Scientist: The target is a bacterial prephenate dehydrogenase: MPHSHLIEQLKENLQLAYRQAIDADAKLDELKKAGHGKFTTIFTQDEGFTSRSNRFGPYVQELADEMTKLPRQGDGLAPALESFVRKLGVLLQTLQAFKSQAK

The starting antibody Fv has heavy (HC) and light (LC) chains, each numbered sequentially: VH: EVQLVQSGAEVKKPGESLKISCKGSGYTTFRVYVGWVRQMPGKGLEWMGIIHLQFGDTRYSPSFQGQVTISADKSITTAYLQWSSLKASDTAMYYCARYKYGIVAYFDHWGQGTLVTVSS VL: DIVMTQTPLSSPVTLGQPASISCRSSQSLLDEVGNNLLYWLQQRPGQPPRLLIYEADNRFSGVPDRFSGSGAGTDFTLKISRVEAEDVGVYYCMQTVQDPWTFGGGTKVEIK

Predicted starting complex, target first:
């Protein structure tokens, strides 16, 4: 299967995003307790997310749900993978940027 | 240092085409939009639309949908505003601005403006 | 479209005195997570706009502390505690809660 290696890599990256989101959301809680502002929704519709949250967890869950719904093959697989890869990439890059800036 | 540098002033006639540019420096396309704002002589500010520099997704104000084209070349961090057929009512100052988003969101840097004059 | 109404249109102020600018929106500017997506911009004569206040009451980096924002929902205020000569210009409120993003009509601050 030409996509099975890619799908396994995406699952590994999603697990990474899950762990990083837990840490990031805990940091957001600390910042909120310290009075460090009001947080807006993290992602926009142009990034492909439908969740509207100021926490990272809901966005990881959205991708997890989408992973379970990926077509196994056919004309729908390539566009679904493209959308998923774009969203996961933006999520991981944002988690990395937040981790760097939070200290 | 973040900068947005716009192309120079233009004097055009009705019916002519025009493409003006907004070149960014000092930042990447990651999680950045560029927005275009019109200011007609002696008037206030009007949002025309925005483009996501990384992905190219574009949203327009309904007042400008179909009237202009917003585009970008992410390899040179440049956004464009384009008319296929200018009207005298397009005479205005046009600003670009970087919309940075993440935990908080705002327009944090503005270009110097491009004056477009359309007269017969 | 969300209509943004600013008052006054013109605010002549004696140097060193306060100025207060009102912005009212036709709909709530609260987003899904409880933030007021209301922004204050300053446009000095002959210059592009610049950001003063984001999300109703947060001062942007490098903005003097004589500028403060307040309000929630549909009613917002920008205050300049002591107007200086460099504060001459037009002030705009702007919302980003809903497309199209819209501006108020502007308030000209000038020294009398």
């Amino acid at each position: 299967m030409p996509h099975s290696h890619l799908i396994e890599q995406l699952k590994e990256n999603l697990q990474l995003a899950y762990r990083q989101a837990i840490d990031a959301d805990a940091k957001l809680d600390e910042l909120k307790k310290a009075g460090h502002g009001k947080f807006t929704t993290i992602f926009t519709q142009d990034e492909g997310f439908t969740s509207r949250s100021n926490r990272f967890g809901p966005y990881v869950q959205e991708l997890a749900d989408e992973m379970t719904k990926l077509p196994r093959q056919g004309d729908g697989l390539a566009p679904a993978l493209e959308s998923f890869v774009r969203k996961l990439g933006v999520l991981l890059q944002t988690l990395q940027a937040f981790k760097s800036q939070a200290k | 240092e973040v900068q947005l540098v716009q192309s120079g002033a233009e004097v055009k006639k009705p019916g002519e085409s025009l493409k003006i540019s907004c070149k960014g420096s000092g930042y990447t396309t990651f999680r950045v939009y560029v927005g275009w704002v019109r200011q007609m002589p002696g008037k206030g500010l009007e949002w025309m639309g925005i483009i996501h520099l990384q992905f190219g997704d574009t949203r327009y104000s309904p007042s400008f949908q179909g009237q202009v084209t917003i585009s970008a070349d992410k390899s040179i961090t440049t956004a464009y505003l384009q008319w296929s057929s200018l009207k005298a009512s397009d005479t205005a100052m046009y600003y670009c601005a970087r919309y940075k988003y993440g935990i908080v969101a705002y327009f944090d840097h503005w270009g110097q403006g491009t004056l477009v004059t359309v007269s017969s | 479209d969300i209509v943004m109404t600013q008052t006054p249109l013109s605010s002549p102020v004696t140097l060193g005195q306060p100025a207060s600018i009102s912005c009212r929106s036709s709909q709530s500017l609260l987003d899904e997570v409880g933030n007021n997506l209301l922004y204050w911009l300053q446009q000095r004569p002959g210059q592009p706009p610049r950001l003063l206040i984001y999300e109703a009451d947060n001062r942007f980096s490098g903005v003097p502390d004589r500028f403060s924002g307040s309000g929630a929902g549909t009613d917002f205020t920008l205050k300049i505690s002591r107007v200086e000569a460099e504060d001459v210009g037009v002030y705009y409120c702007m919302q980003t809660v809903q497309d199209p993003w819209t501006f108020g009509g502007g308030t000209k601050v000038e020294i009398k």

All structures and binding effects here are computed predictions, not measurements.

What does HC I103V do, in CDR-H3?

Colleague: HC I103 rests against target F39, F56 and F98, with a backbone hydrogen bond to T40. The mutant ranks about the same, so the start remains the current lead. The smaller valine loses F56 but keeps the rest, which appears sufficient.

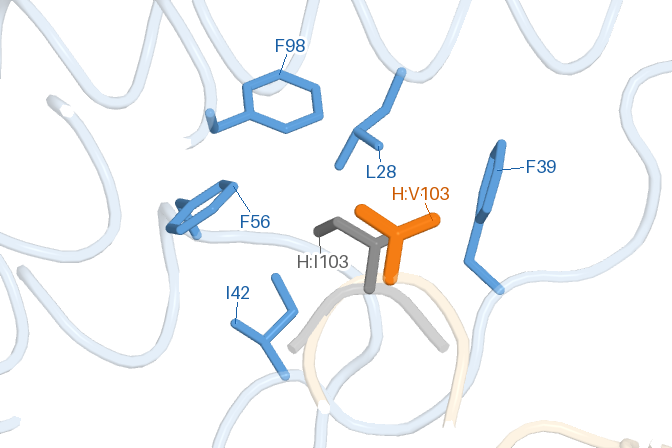
HC I103V, with the old side chain gray, the new one orange and target residues, including F39, F56 and F98, blue. Only one of the repeated predictions is pictured each time, with dashes for its possible hydrogen bonds; some don't hold up in repeat predictions, and the text doesn't count them.

Scientist: And HC D57T, in CDR-H2?

Colleague: The aspartate forms a salt bridge with target R86 while lying against target D46. Threonine ranks better, making this the current lead. It only grazes D46, so removing repulsion between two acids probably outweighs losing the bridge.

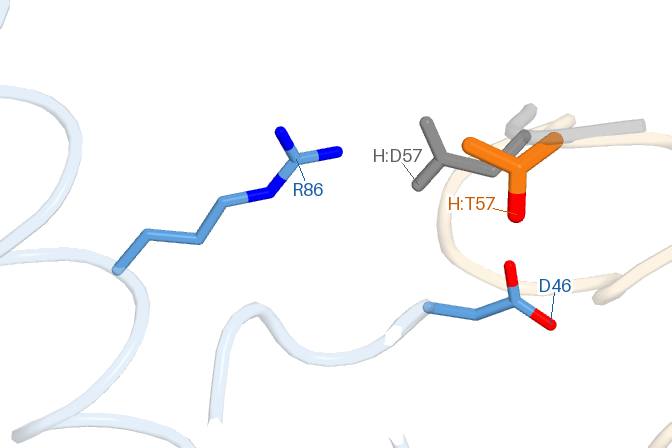
HC D57T beside target D46 and R86.

Scientist: On that background, what about HC I103L?

Colleague: Isoleucine here contacts target F39 and F98 and bonds to the T40 backbone. The ranking hardly moves, and the mutation is set aside. Leucine keeps those partners, as might be expected of an equally large hydrophobic residue.

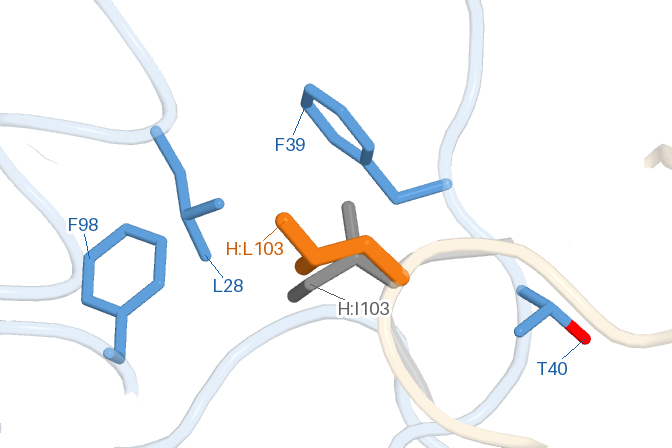
HC I103L among target L28, F39, T40 and F98.

Scientist: How does HC A105S/LC G34Y fare?

Colleague: HC A105, in CDR-H3, brushes target T40, and LC G34, in CDR-L1, brushes target K38. The pair ranks far worse and is dropped. No reliable bound arrangement emerges, and the loss cannot be assigned to either mutation alone.

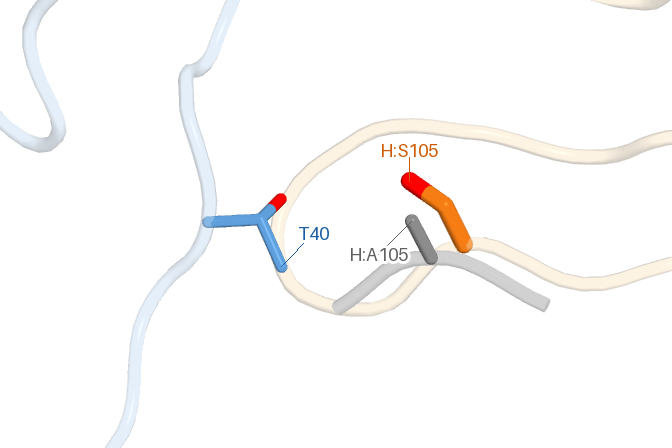
HC A105S beside target T40.

Scientist: What about LC G34R by itself?

Colleague: Replacing that glycine, with its marginal contact to target K38, leaves the ranking essentially level, so the current lead stays. Arginine finds no lasting partner on the target, suggesting that a long side chain can fit here without contributing.

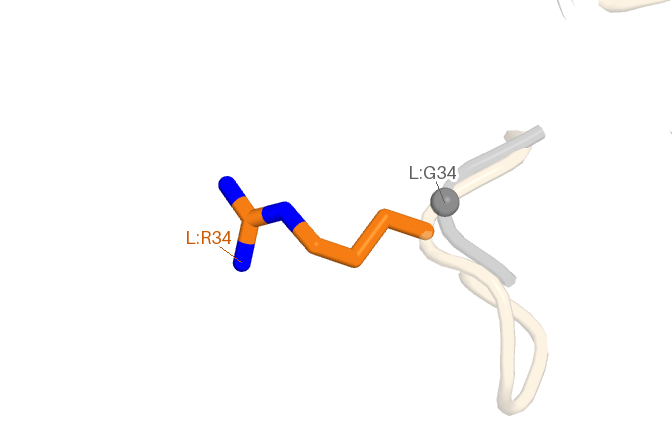
LC G34R, with no target residue near enough to draw.

Scientist: And next door, LC N35W?

Colleague: The asparagine lies against target K38 and hydrogen-bonds to the F39 backbone. Tryptophan ranks far worse and is rejected. The complex cannot be modelled with confidence, but a bulky ring plausibly fails to reproduce the small amide's bond.

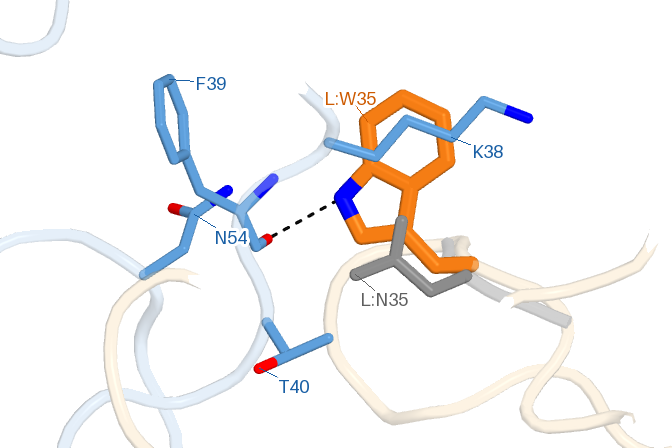
LC N35W with target K38, F39, T40 and N54.

Scientist: What happens with HC F55D, in CDR-H2?

Colleague: The phenylalanine sits against target E47, R86 and V90. This mutant ranks far worse, so the ring stays. Its placement is uncertain, though aspartate would likely sacrifice packing and bring a negative charge close to E47.

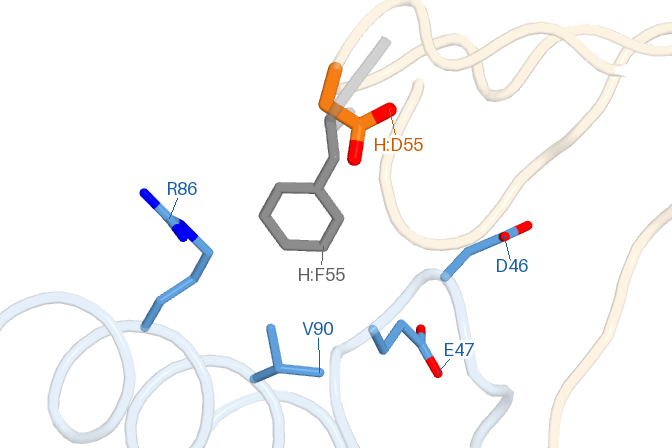
HC F55D with target D46, E47, R86 and V90.

Scientist: How about HC G102Y, in CDR-H3?

Colleague: Glycine makes a backbone hydrogen bond with target T40. Tyrosine ranks on a par with it and is not kept. It contacts target F98 and Q101 and bonds to the A97 and F98 backbones. The contacts don't explain why these additions bring no gain.

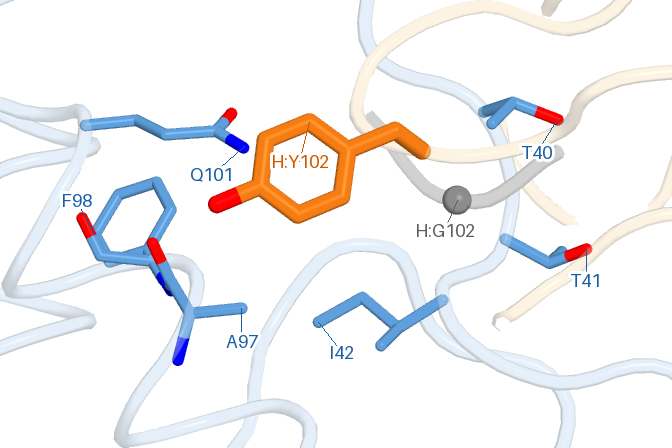
HC G102Y near target T40, A97, F98 and Q101.

Scientist: What does HC Y33W do, in CDR-H1?

Colleague: The tyrosine hydrogen-bonds to target T44 and D46 and leans on D46. With tryptophan the design ranks worse, so tyrosine remains. There is no dependable structure to inspect, but losing the hydroxyl and enlarging the ring could both disrupt those bonds.

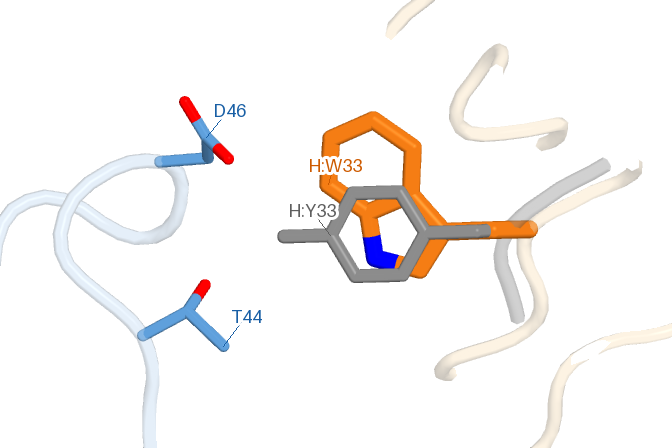
HC Y33W beside target T44 and D46.

Scientist: And HC V104I, in CDR-H3?

Colleague: Valine only skims target K38 and T40. The mutant ranks much the same and is left behind. Isoleucine just reaches T40, so its extra carbon apparently finds little to pack against.

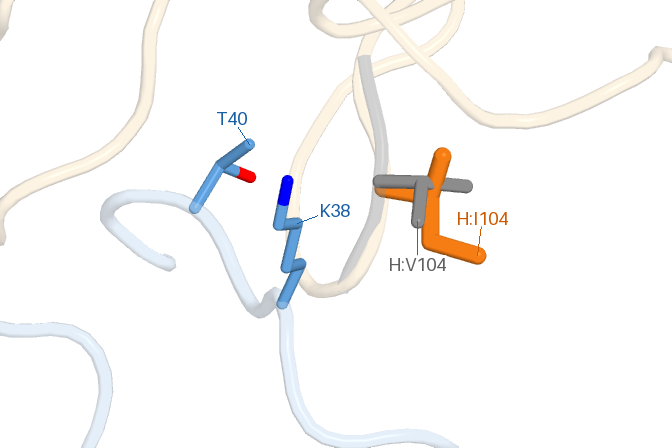
HC V104I near target K38 and T40.

Scientist: What about reversing a charge in CDR-H1, with HC R31D?

Colleague: The arginine forms a salt bridge with target E47, hydrogen-bonds to T94 and the I42 backbone, and presses against F43 and T94. Aspartate ranks far worse and is discarded. No trustworthy pose results; the acid is presumably too short for those contacts and repelled by E47.

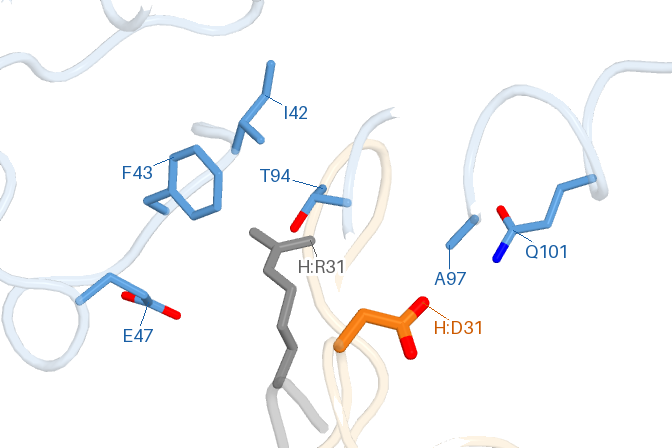
HC R31D with target I42, F43, E47 and T94.

Scientist: And its neighbour, HC F30I?

Colleague: The phenylalanine contacts target Q93 and T94. There is no real change in rank, and the current lead stands. Isoleucine keeps only Q93, and HC R31 loses target I42, F43 and E47. Meanwhile HC H52 and T57 engage target D46, and HC Q54 bonds to target Q93, which may compensate.

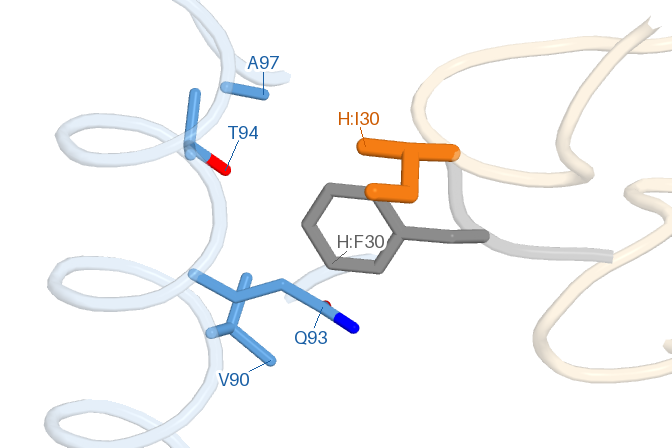
HC F30I near target V90, Q93, T94 and A97.

Scientist: What comes of HC I103L/LC N58S?

Colleague: HC I103 contacts target F39, F98 and the T40 backbone, while LC N58, in CDR-L2, has no stable target contact. Together the mutations rank better, and both enter the current lead. Leucine adds target L28, serine brushes target K38, and LC E55 gains a backbone hydrogen bond with K38. Leucine alone made no difference, which points to the serine or the combination, but there is no serine-only mutant to settle it.

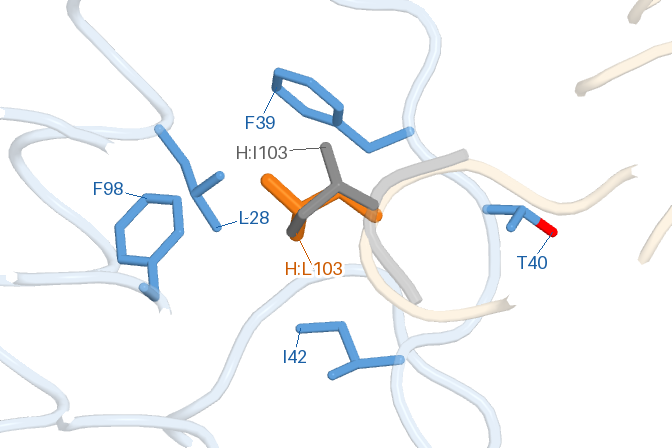
HC I103L among target L28, F39, T40, I42 and F98.

Scientist: From there, how does HC F30M do?

Colleague: The ring still lies on target Q93 and T94. Methionine ranks about level and is not adopted. It holds only Q93, and HC R31 loses its bonds to target I42 and E47. New packing, of HC F55 on target D46 and HC Y101 on target F43, may offset that.

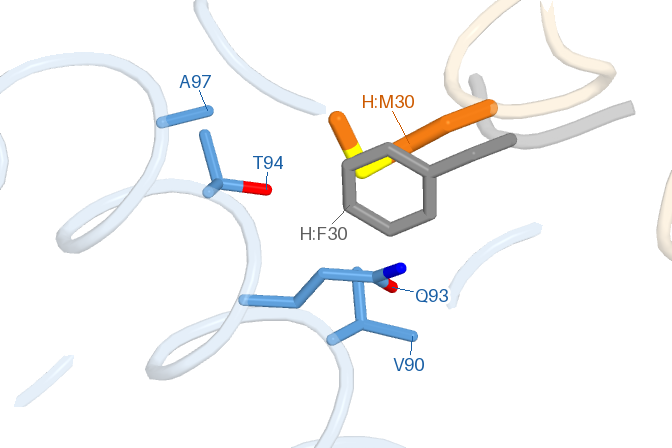
HC F30M near target V90, Q93, T94 and A97.

Scientist: And LC E55Y, in CDR-L2?

Colleague: Glutamate has that backbone hydrogen bond with target K38. The ranking is practically unchanged, so glutamate stays. Tyrosine packs against K38 instead, while some contacts elsewhere lapse, including HC L103 with target L28. It looks like an even trade.

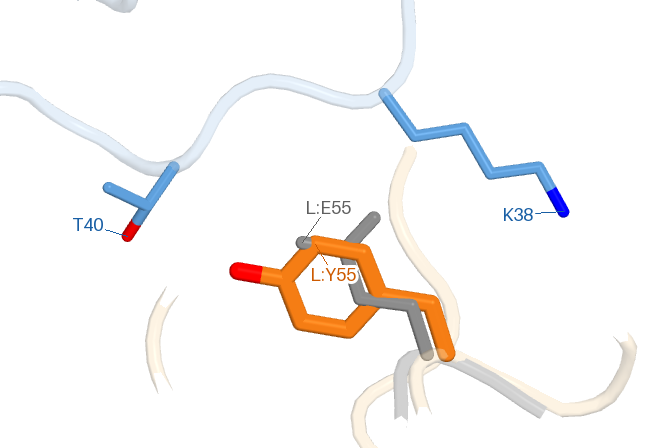
LC E55Y beside target K38 and T40.

Scientist: What about HC A105E?

Colleague: Alanine scarcely reaches target T40. This mutant ranks better and becomes the current lead. Glutamate packs against T40, and HC L103 gains a backbone-to-backbone hydrogen bond with target T41, although HC F30 loses target T94. The longer side chain may help seat CDR-H3 along this target loop; it shows no salt bridge.

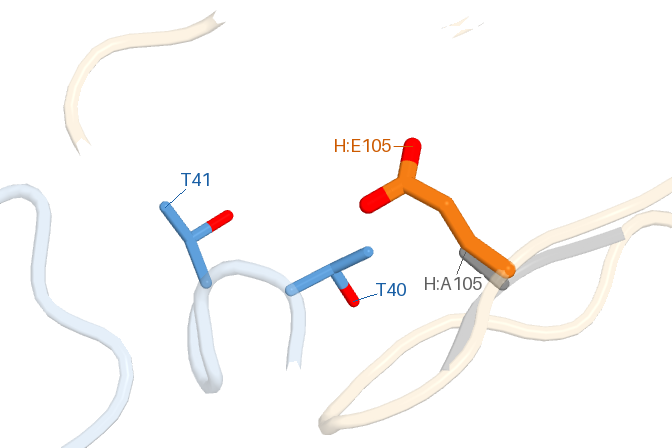
HC A105E beside target T40 and T41.

Scientist: And HC L103D?

Colleague: Leucine now nestles among target L28, F39, I42 and F98, its backbone paired with T40 and T41. Aspartate ranks far worse, so leucine is retained. The acid only grazes target K38 and T40, and HC R31 loses its salt bridge to target E47. Burying a charge in this hydrophobic patch is probably too costly.

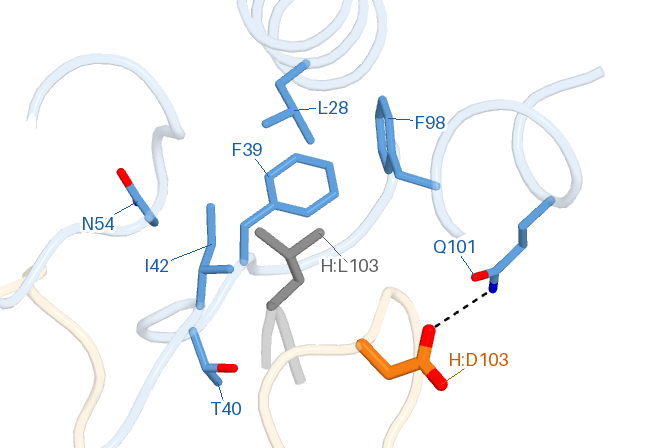
HC L103D among target L28, F39, T40, I42 and F98.

Scientist: Which design is best overall?

Colleague: The one carrying HC D57T/I103L/A105E and LC N58S. It ranks far better than the start, with a moderately confident predicted interface: VH: EVQLVQSGAEVKKPGESLKISCKGSGYTTFRVYVGWVRQMPGKGLEWMGIIHLQFGTTRYSPSFQGQVTISADKSITTAYLQWSSLKASDTAMYYCARYKYGLVEYFDHWGQGTLVTVSS VL: DIVMTQTPLSSPVTLGQPASISCRSSQSLLDEVGNNLLYWLQQRPGQPPRLLIYEADSRFSGVPDRFSGSGAGTDFTLKISRVEAEDVGVYYCMQTVQDPWTFGGGTKVEIK

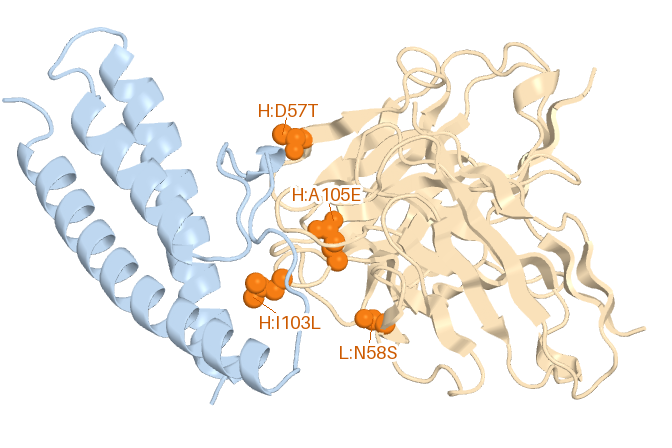
The final complex, with the target pale blue, the binder pale orange and side chains differing from the start as orange spheres.

Scientist: So what does this target want from a binder?

Colleague: The predictions favor an aliphatic residue at HC 103, packed against target F39 and F98, with its backbone bonded to the loop at T40. Valine, isoleucine and leucine all serve, and the best design pairs leucine with LC S58. Glutamate is preferred to alanine at HC 105, where it reaches target T40.

Around the acidic target residues D46 and E47, they favor arginine at HC 31, a hydrogen-bonding tyrosine at HC 33, phenylalanine at HC 55 and neutral threonine at HC 57. At LC 35, a small amide suits the target F39 backbone. The modelled salt bridges from HC R59 to target D46 and from LC D57 to target K38 are present in the best design, though no mutant tests them.

The predictions argue against aspartate at HC 31, 55, 57 or 103, tryptophan at HC 33 or LC 35, and the HC A105S/LC G34Y pair. Extra bulk at HC 102, HC 104 or LC 55, like the hydrophobic swaps at HC 30, is tolerated but brings no predicted gain in binding.